# Designing a nanobody against a *Rhodopseudomonas palustris* protein

The target is a predicted pPIWI-associating nuclease group 2 domain-containing protein from *Rhodopseudomonas palustris*, possibly just one domain of it.

Target sequence: MTVTGAHQVPKLKPVEDRKLLRAIIDAVSEYDLASSPEWDQLDQLSTHTEFESIDANPDGIFEGPDNSFEAVGDVYVTLNYGDRRDSTAVSDAFPVQVAGTFDRQTGKVVVESVTIDTSSFYN

Starting nanobody, numbered sequentially along the chain: QVQLQESGGGLVQAGGSLRLSCAASGSISSFYVMTWYRQAPGKQREWVATMLFHGSTAYASSVEGRFTLSRDNAKNTVYLQMNSLKPEDTAVYYCNLYQGGEYYWGQGTQVTVSS

In silico complex, binder last:
């Protein structure tokens, strides 16, 4: 595997262990994004942003070195605009990249970072 | 909306090479997954190779060492370089893009490897 400076390209492989795959999917879906530092990026998009779900794509989950994993998925929200009489609610979704680690013996998965692509909102 | 167009399939002798292209048009996410699948007659669709948005790649064991993914970001195109082709590689090859909660599929390109 070749490291390319500031844009590192880790050597990854699909997670083939079905128990690990399910554990990662579950850990991502259970991640409390609404209480996390990353939430501010979504909360600022409307008067009151509501968290709906965050999901990893089963076909986009990979493991790397040092019991690390990376997943691609989406976060789903409701964006609320206005107040009282003229409020409008819009469902939206944004791509996410999730990274973390796992313990192969216990099966414990820890989500360590979530990166959200909100560019579709601003374009 | 994203549209995918595969190209580069054809007939080749065993041991030969082909390069498949998957060109994407439309709005491409920062966090996409691009995957090649293949399906031979009478068989289930088989995962071949995947490229993540930052360029990391993964390959099925049956093709590792012989197939290589690359991309041209200016053209929104991912390539599958297929070397040392075997008759077992004969199939329709499909590209797939996952982004924004949606899967997008090309129509496929036929690869035929003669013995």

Every structure and binding outcome described here is a computational prediction, not a measurement.

## The CDR1 and CDR2 loops

The first variant changes the binder's Ser56 to Gln, in CDR2. The starting design has no reliable pose on the target, so the serine has no known partner. Per the model, binding moves downward. The pose stays uncertain and offers no explanation.

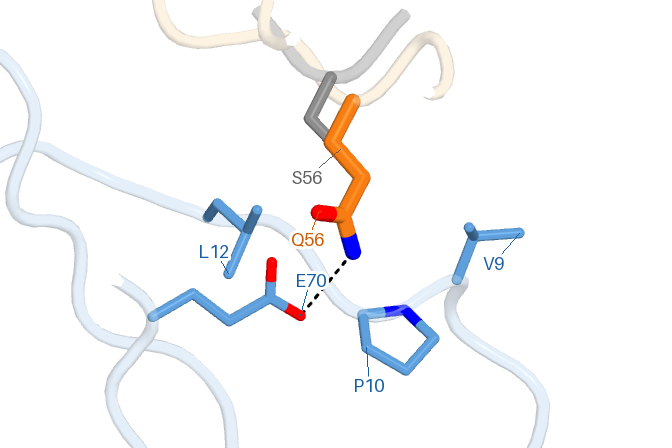
Ser56 to Gln near target Pro10, Leu12 and Glu70, with the old side chain gray, the new one orange and target residues blue. Here and below, any dashes link polar atoms that lie close in one sampled model; the discussion ignores those that don't recur across predictions.

The next variant combines Ser30 to Lys in CDR1 with Leu52 to Trp and Gly55 to Met in CDR2, all without established contacts. It is expected to rank below the starting design as a binder. No dependable pose emerges, and the changes cannot be judged separately.

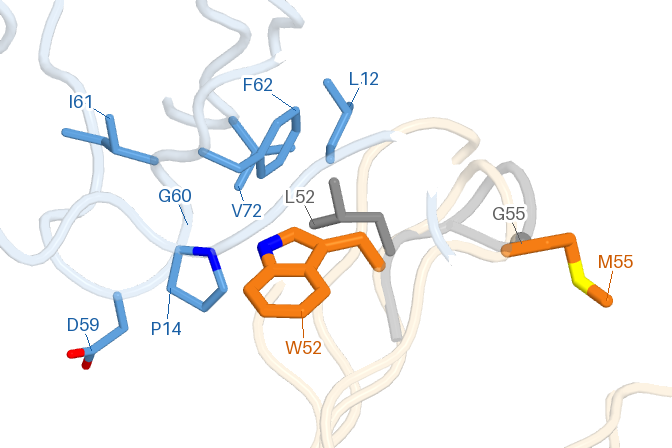
Leu52 to Trp and Gly55 to Met, with target Leu12, Phe62 and Val72.

Ser56 to Met puts a flexible, nonpolar side chain in CDR2. The change is predicted to be neutral for binding. The pose is still unresolved, and the serine stays.

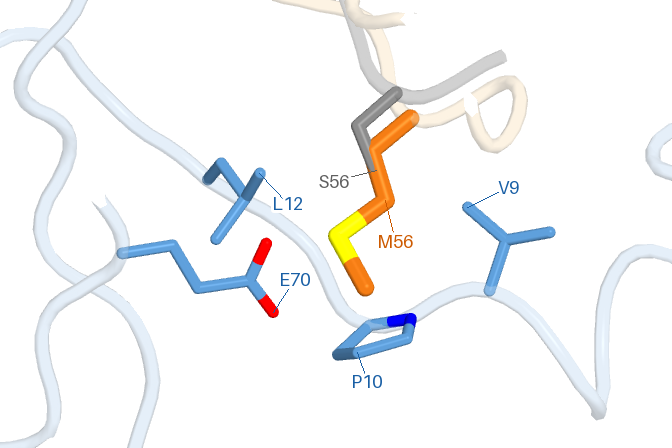
Ser56 to Met, with target Pro10, Leu12 and Glu70.

Ser30 to Asn replaces a hydroxyl with an amide in CDR1. Think of it as a predicted downgrade to binding, though without a trustworthy pose the cause is unknown.

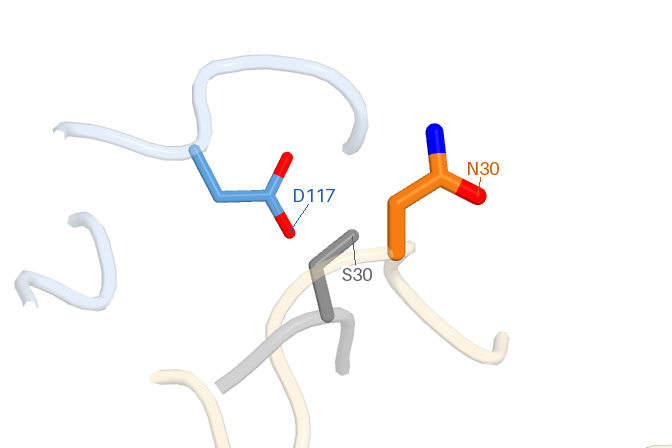
Ser30 to Asn, with target Asp117.

Val33 to Leu lengthens a CDR1 side chain that has no assigned partner. The computed verdict is improved binding, and this becomes the best design so far. A credible pose appears, with Leu33 against Val72 on a target strand. Leucine probably reaches a hydrophobic surface that the shorter valine cannot.

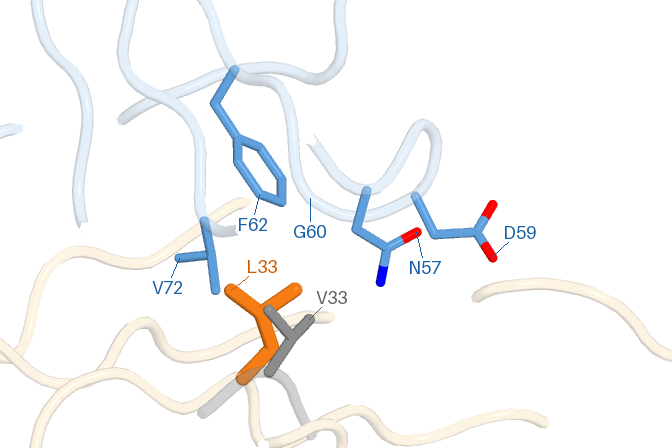
Val33 to Leu, with target Gly60, Phe62 and Val72.

## The target's strands and N-terminal loop

With Leu33 carried forward, Ala58 to Tyr enlarges a CDR2 residue resting on target Leu12 and Phe62. Modelled binding falls. Tyrosine adds contacts with target Lys13 and Pro14, and small gains appear elsewhere, but binder Trp47, Thr50 and Leu52 lose their packing on target Pro14, Phe62 and Leu12, respectively. The ring may crowd out its neighbors.

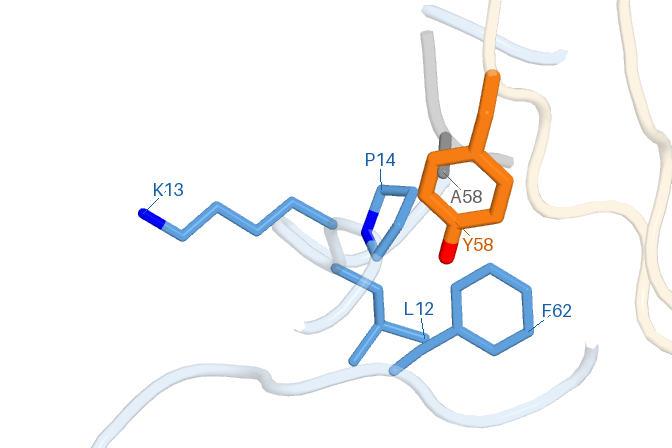
Ala58 to Tyr, with target Leu12, Lys13, Pro14 and Phe62.

Ser29 to Trp, Ser30 to Thr and Ser56 to Arg come together. Ser29 grazes target Pro95 and Asp117, Ser30 hydrogen-bonds to that aspartate, and Ser56 lies against target Pro10 and Leu12. The variant is predicted to bind less well than the best design so far. Trp29 packs on target Pro95, Thr30 keeps the serine's bonds, and Arg56 trades target Pro10 for a salt bridge with Glu70. These plausible contacts do not explain the decline.

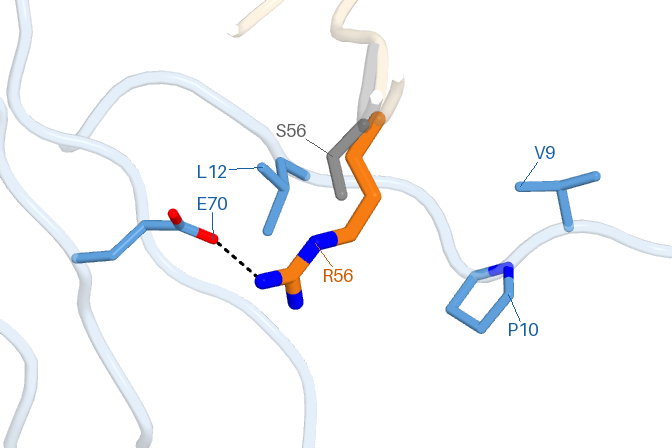
Ser56 to Arg, with target Pro10, Leu12 and Glu70.

The following variant makes Phe31 to Ile, Leu33 to Ile and His54 to Phe. Phe31 spreads across target Pro95, Val96, Gln97, Thr115, Ile116 and Asp117, while Leu33 meets target Val72 and His54 hydrogen-bonds to target Glu70. The set is predicted to be strongly destabilizing for binding. The pose becomes uncertain again. Losing the broad aromatic contact is one possible cause, but either other change could contribute.

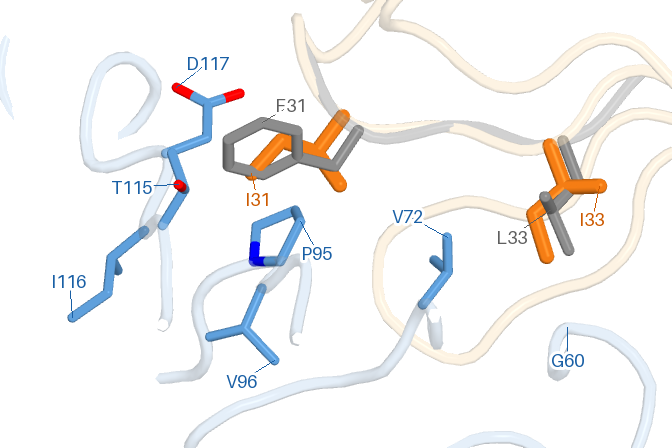
Phe31 to Ile and Leu33 to Ile, with target Val72, Pro95, Thr115 and Asp117.

Ser29 to Arg and Phe31 to Asn alter the same CDR1 patch, alongside Phe53 to Gly, whose ring sits on target Val72 and Gln97. Think of this as a large downgrade to predicted binding. No reliable pose remains. Removing both rings probably strips away much of the hydrophobic contact, though no change is isolated.

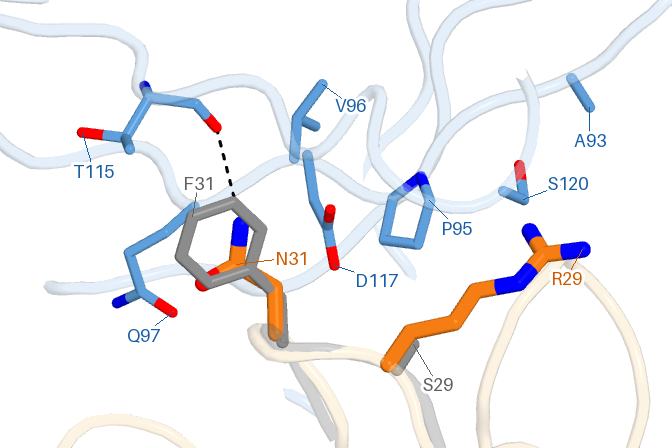
Phe31 to Asn and Ser29 to Arg, with target Pro95, Gln97, Thr115 and Asp117.

Phe53 to Tyr, Ser56 to Ala and Ala58 to Leu all fall in CDR2, where the old residues together cover target Pro10, Leu12, Phe62, Val72 and Gln97. The computed verdict is essentially unchanged binding, so the best design so far stands. Tyr53 adds hydrogen bonds to target Glu70 and Gln97, while Ala56 keeps only target Leu12. Leu58 reaches target Lys13 and Pro14, but the neighboring contacts lost with Tyr58 are lost again. Gains and losses may cancel.

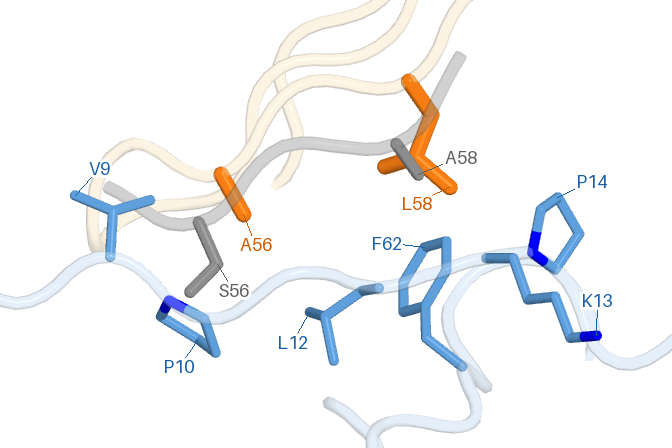
Ala58 to Leu and Ser56 to Ala, with target Pro10, Leu12, Pro14 and Phe62.

## CDR3 and the tip of CDR2

Tyr103 to Arg replaces a CDR3 residue that hydrogen-bonds to Asn57 and Asp59 in a target loop. Per the model, binding moves sharply downward. The pose is no longer dependable, although arginine might seem suited to a nearby aspartate. Whether the lost tyrosine or the added arginine matters more is unclear from this variant.

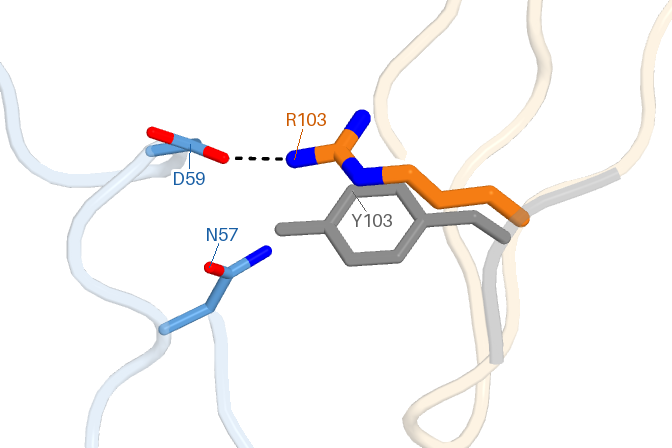
Tyr103 to Arg, with target Asn57 and Asp59.

Next come Phe53 to Pro, His54 to Leu and Tyr103 to Glu. The old residues contact target Val72 and Gln97, Glu70, and Asn57 and Asp59, respectively. In predicted binding, this variant ranks far above the best design so far, and all its changes are carried forward.

Pro53 keeps the contact with target Val72. Leu54 packs on target Gln97 and Thr115, its backbone hydrogen-bonding to the glutamine, and Leu52 now also reaches target Val72 and Gln97. Binder Ser29 takes over from Ser30 in bonding to target Asp117. Proline restricts the backbone and may help seat CDR2, but no single change can take the credit. Glu103 has no steady partner, so the tyrosine's hydrogen bonds appear dispensable here.

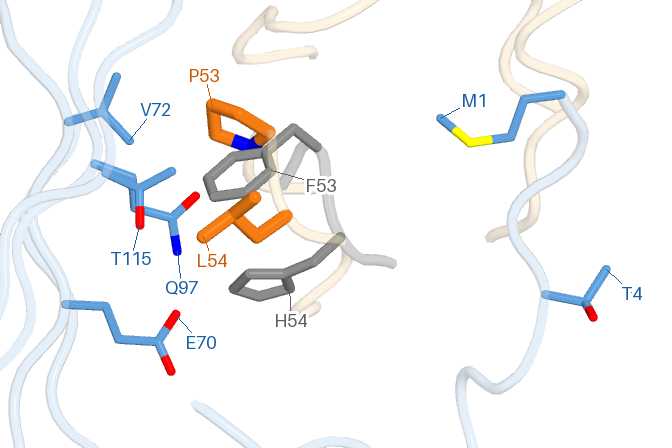
His54 to Leu and Phe53 to Pro, with target Glu70, Val72, Gln97 and Thr115.

On this new background, a variant makes Ser29 to Asn, Leu54 to Phe and Ser56 to Asn. Ser29 bonds to target Asp117, Leu54 engages target Gln97 and Thr115, and Ser56 touches target Leu12 and bonds to Glu70. The combination is computed to be strongly destabilizing for binding. Asn56 keeps its partners, but Asn29 loses its hydrogen bond and Phe54 its backbone bond. Leu52 withdraws from target Val72 and Gln97, and binder Thr57 loses its backbone pairing with target Leu12, suggesting that CDR2 has shifted.

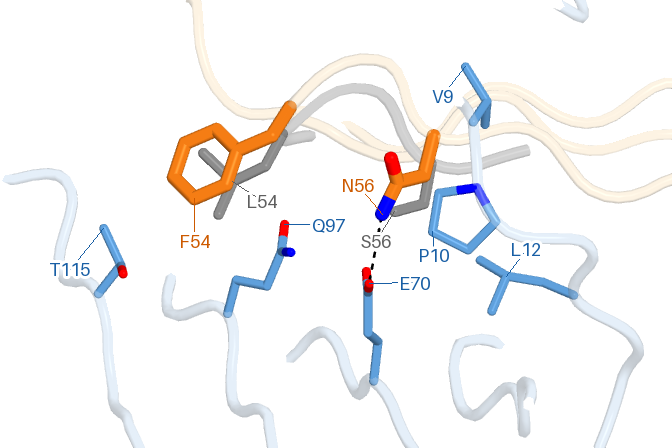
Ser56 to Asn and Leu54 to Phe, with target Leu12, Glu70, Gln97 and Thr115.

Leu52 to Ile reshapes a side chain that touches target Leu12, Phe62, Val72 and Gln97. Think of it as a major downgrade to expected binding. Ile52 retains only target Phe62, and Thr57 again loses its backbone bond. A new salt bridge between binder Glu64 and target Lys11 does not compensate. The two side chains are equal in size, so branching closer to the backbone probably spoils the fit.

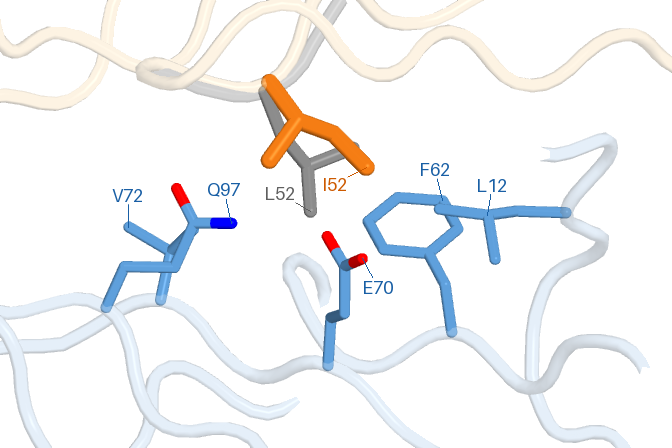
Leu52 to Ile, with target Leu12, Phe62, Val72 and Gln97.

Leu33 to Val, Leu52 to Phe and Pro53 to Phe alter residues that all converge on target Val72. The predicted verdict is greatly reduced binding. The model cannot place this binder with confidence, which suggests that the cluster needs complementary shapes as well as hydrophobicity.

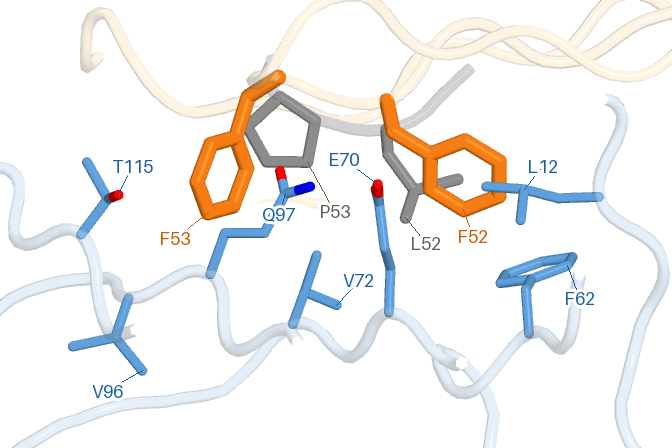
Leu52 to Phe and Pro53 to Phe, with target Leu12, Phe62, Val72 and Gln97.

## Around target Val72 and Asp74

Tyr98 to His shortens a CDR3 residue that packs on target Asn57 and Val72 and hydrogen-bonds to Asp74. Modelled binding moves downward. His98 makes only a hydrogen bond to target Asn57. The smaller ring probably cannot both cover the valine and reach the aspartate.

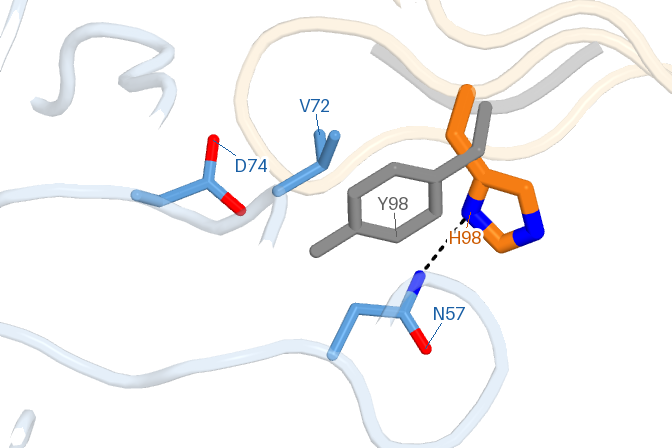
Tyr98 to His, with target Asn57, Val72 and Asp74.

Gly100 to Gln adds a side chain where the CDR3 backbone bonds to target Asp74. The variant is expected to rank alongside the best design so far as a binder, and glycine stays. Gln100 preserves that bond, adds another to the backbone of target Ala93 and packs on target Pro95. The cost of immobilizing a flexible side chain may offset these gains.

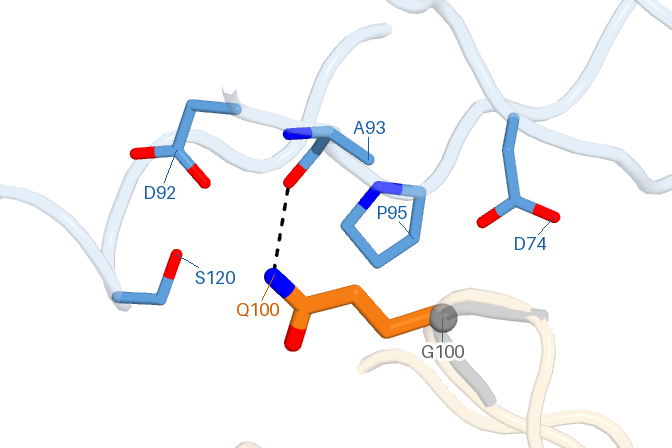
Gly100 to Gln, with target Asp74, Ala93 and Pro95.

Leu33 to Phe enlarges the CDR1 residue lying on target Val72. The change is predicted to be strongly destabilizing for binding. Phe33 keeps that contact and adds target Gly60, but binder Tyr98 leaves the valine, and both Leu52 and Thr57 lose their hold on target Leu12. The ring seems too bulky for this shared space.

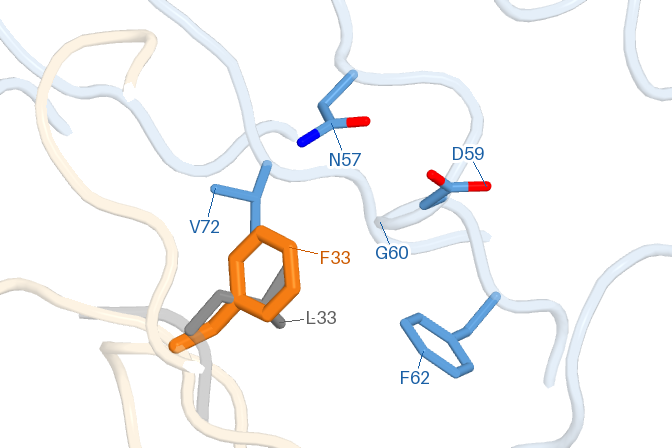
Leu33 to Phe, with target Gly60, Phe62 and Val72.

Leu33 to Val and Pro53 to Arg change residues on target Val72, while Gly100 to Ser changes one bonded to target Asp74. Think of this as a steep downgrade to computed binding. No credible pose survives. That fits the earlier evidence against Val33, although a charge beside the hydrophobic patch could also hurt.

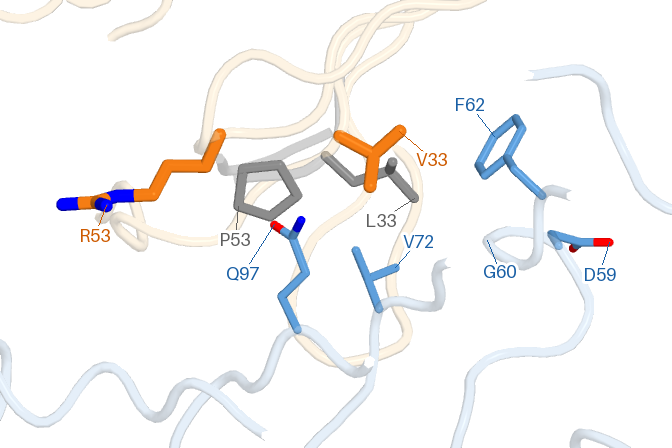
Leu33 to Val and Pro53 to Arg, with target Phe62, Val72 and Gln97.

## What the target asks of a binder

The best design overall carries Val33 to Leu, Phe53 to Pro, His54 to Leu and Tyr103 to Glu. It has a confidently modelled interface and is predicted to bind far better than the start.

Final sequence: QVQLQESGGGLVQAGGSLRLSCAASGSISSFYLMTWYRQAPGKQREWVATMLPLGSTAYASSVEGRFTLSRDNAKNTVYLQMNSLKPEDTAVYYCNLYQGGEEYWGQGTQVTVSS

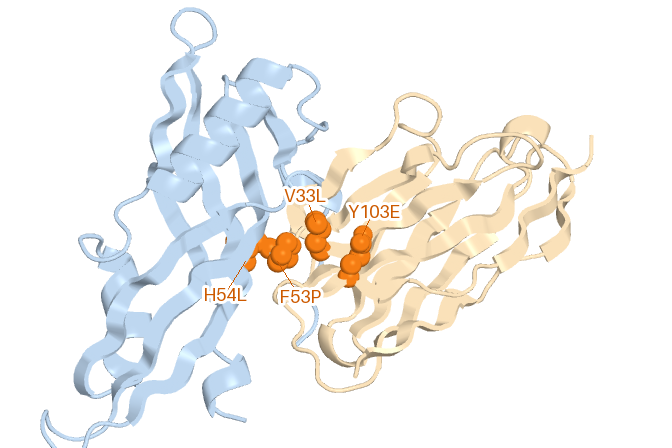
The whole final complex, with the target pale blue, the binder pale orange and the side chains that differ from the start as orange spheres.

The predictions favor a closely fitted hydrophobic cluster around target Val72, made by binder Leu33, Leu52, Pro53 and Tyr98. Single changes support leucine at 33, where valine seems too short and phenylalanine too large, leucine over isoleucine at 52, and tyrosine over histidine at 98. Pro53, Leu54 and Glu103 are supported only as a group. Phe31 covers the target strands around Pro95 and Thr115, and appears worth keeping, although it is never changed alone.

Around this core, the predictions favor keeping backbone hydrogen bonds from binder Leu54 to target Gln97, Thr57 to target Leu12, and Gly100 and Gly101 to target Asp74. Small residues suffice at the edges: Ser29 for target Asp117, Ser56 for target Glu70, and Ala58 for target Leu12 and Phe62. The models argue against aromatic bulk at 33 or 58, arginine at 103, and new peripheral contacts that come at the expense of the packing around target Val72 and Leu12.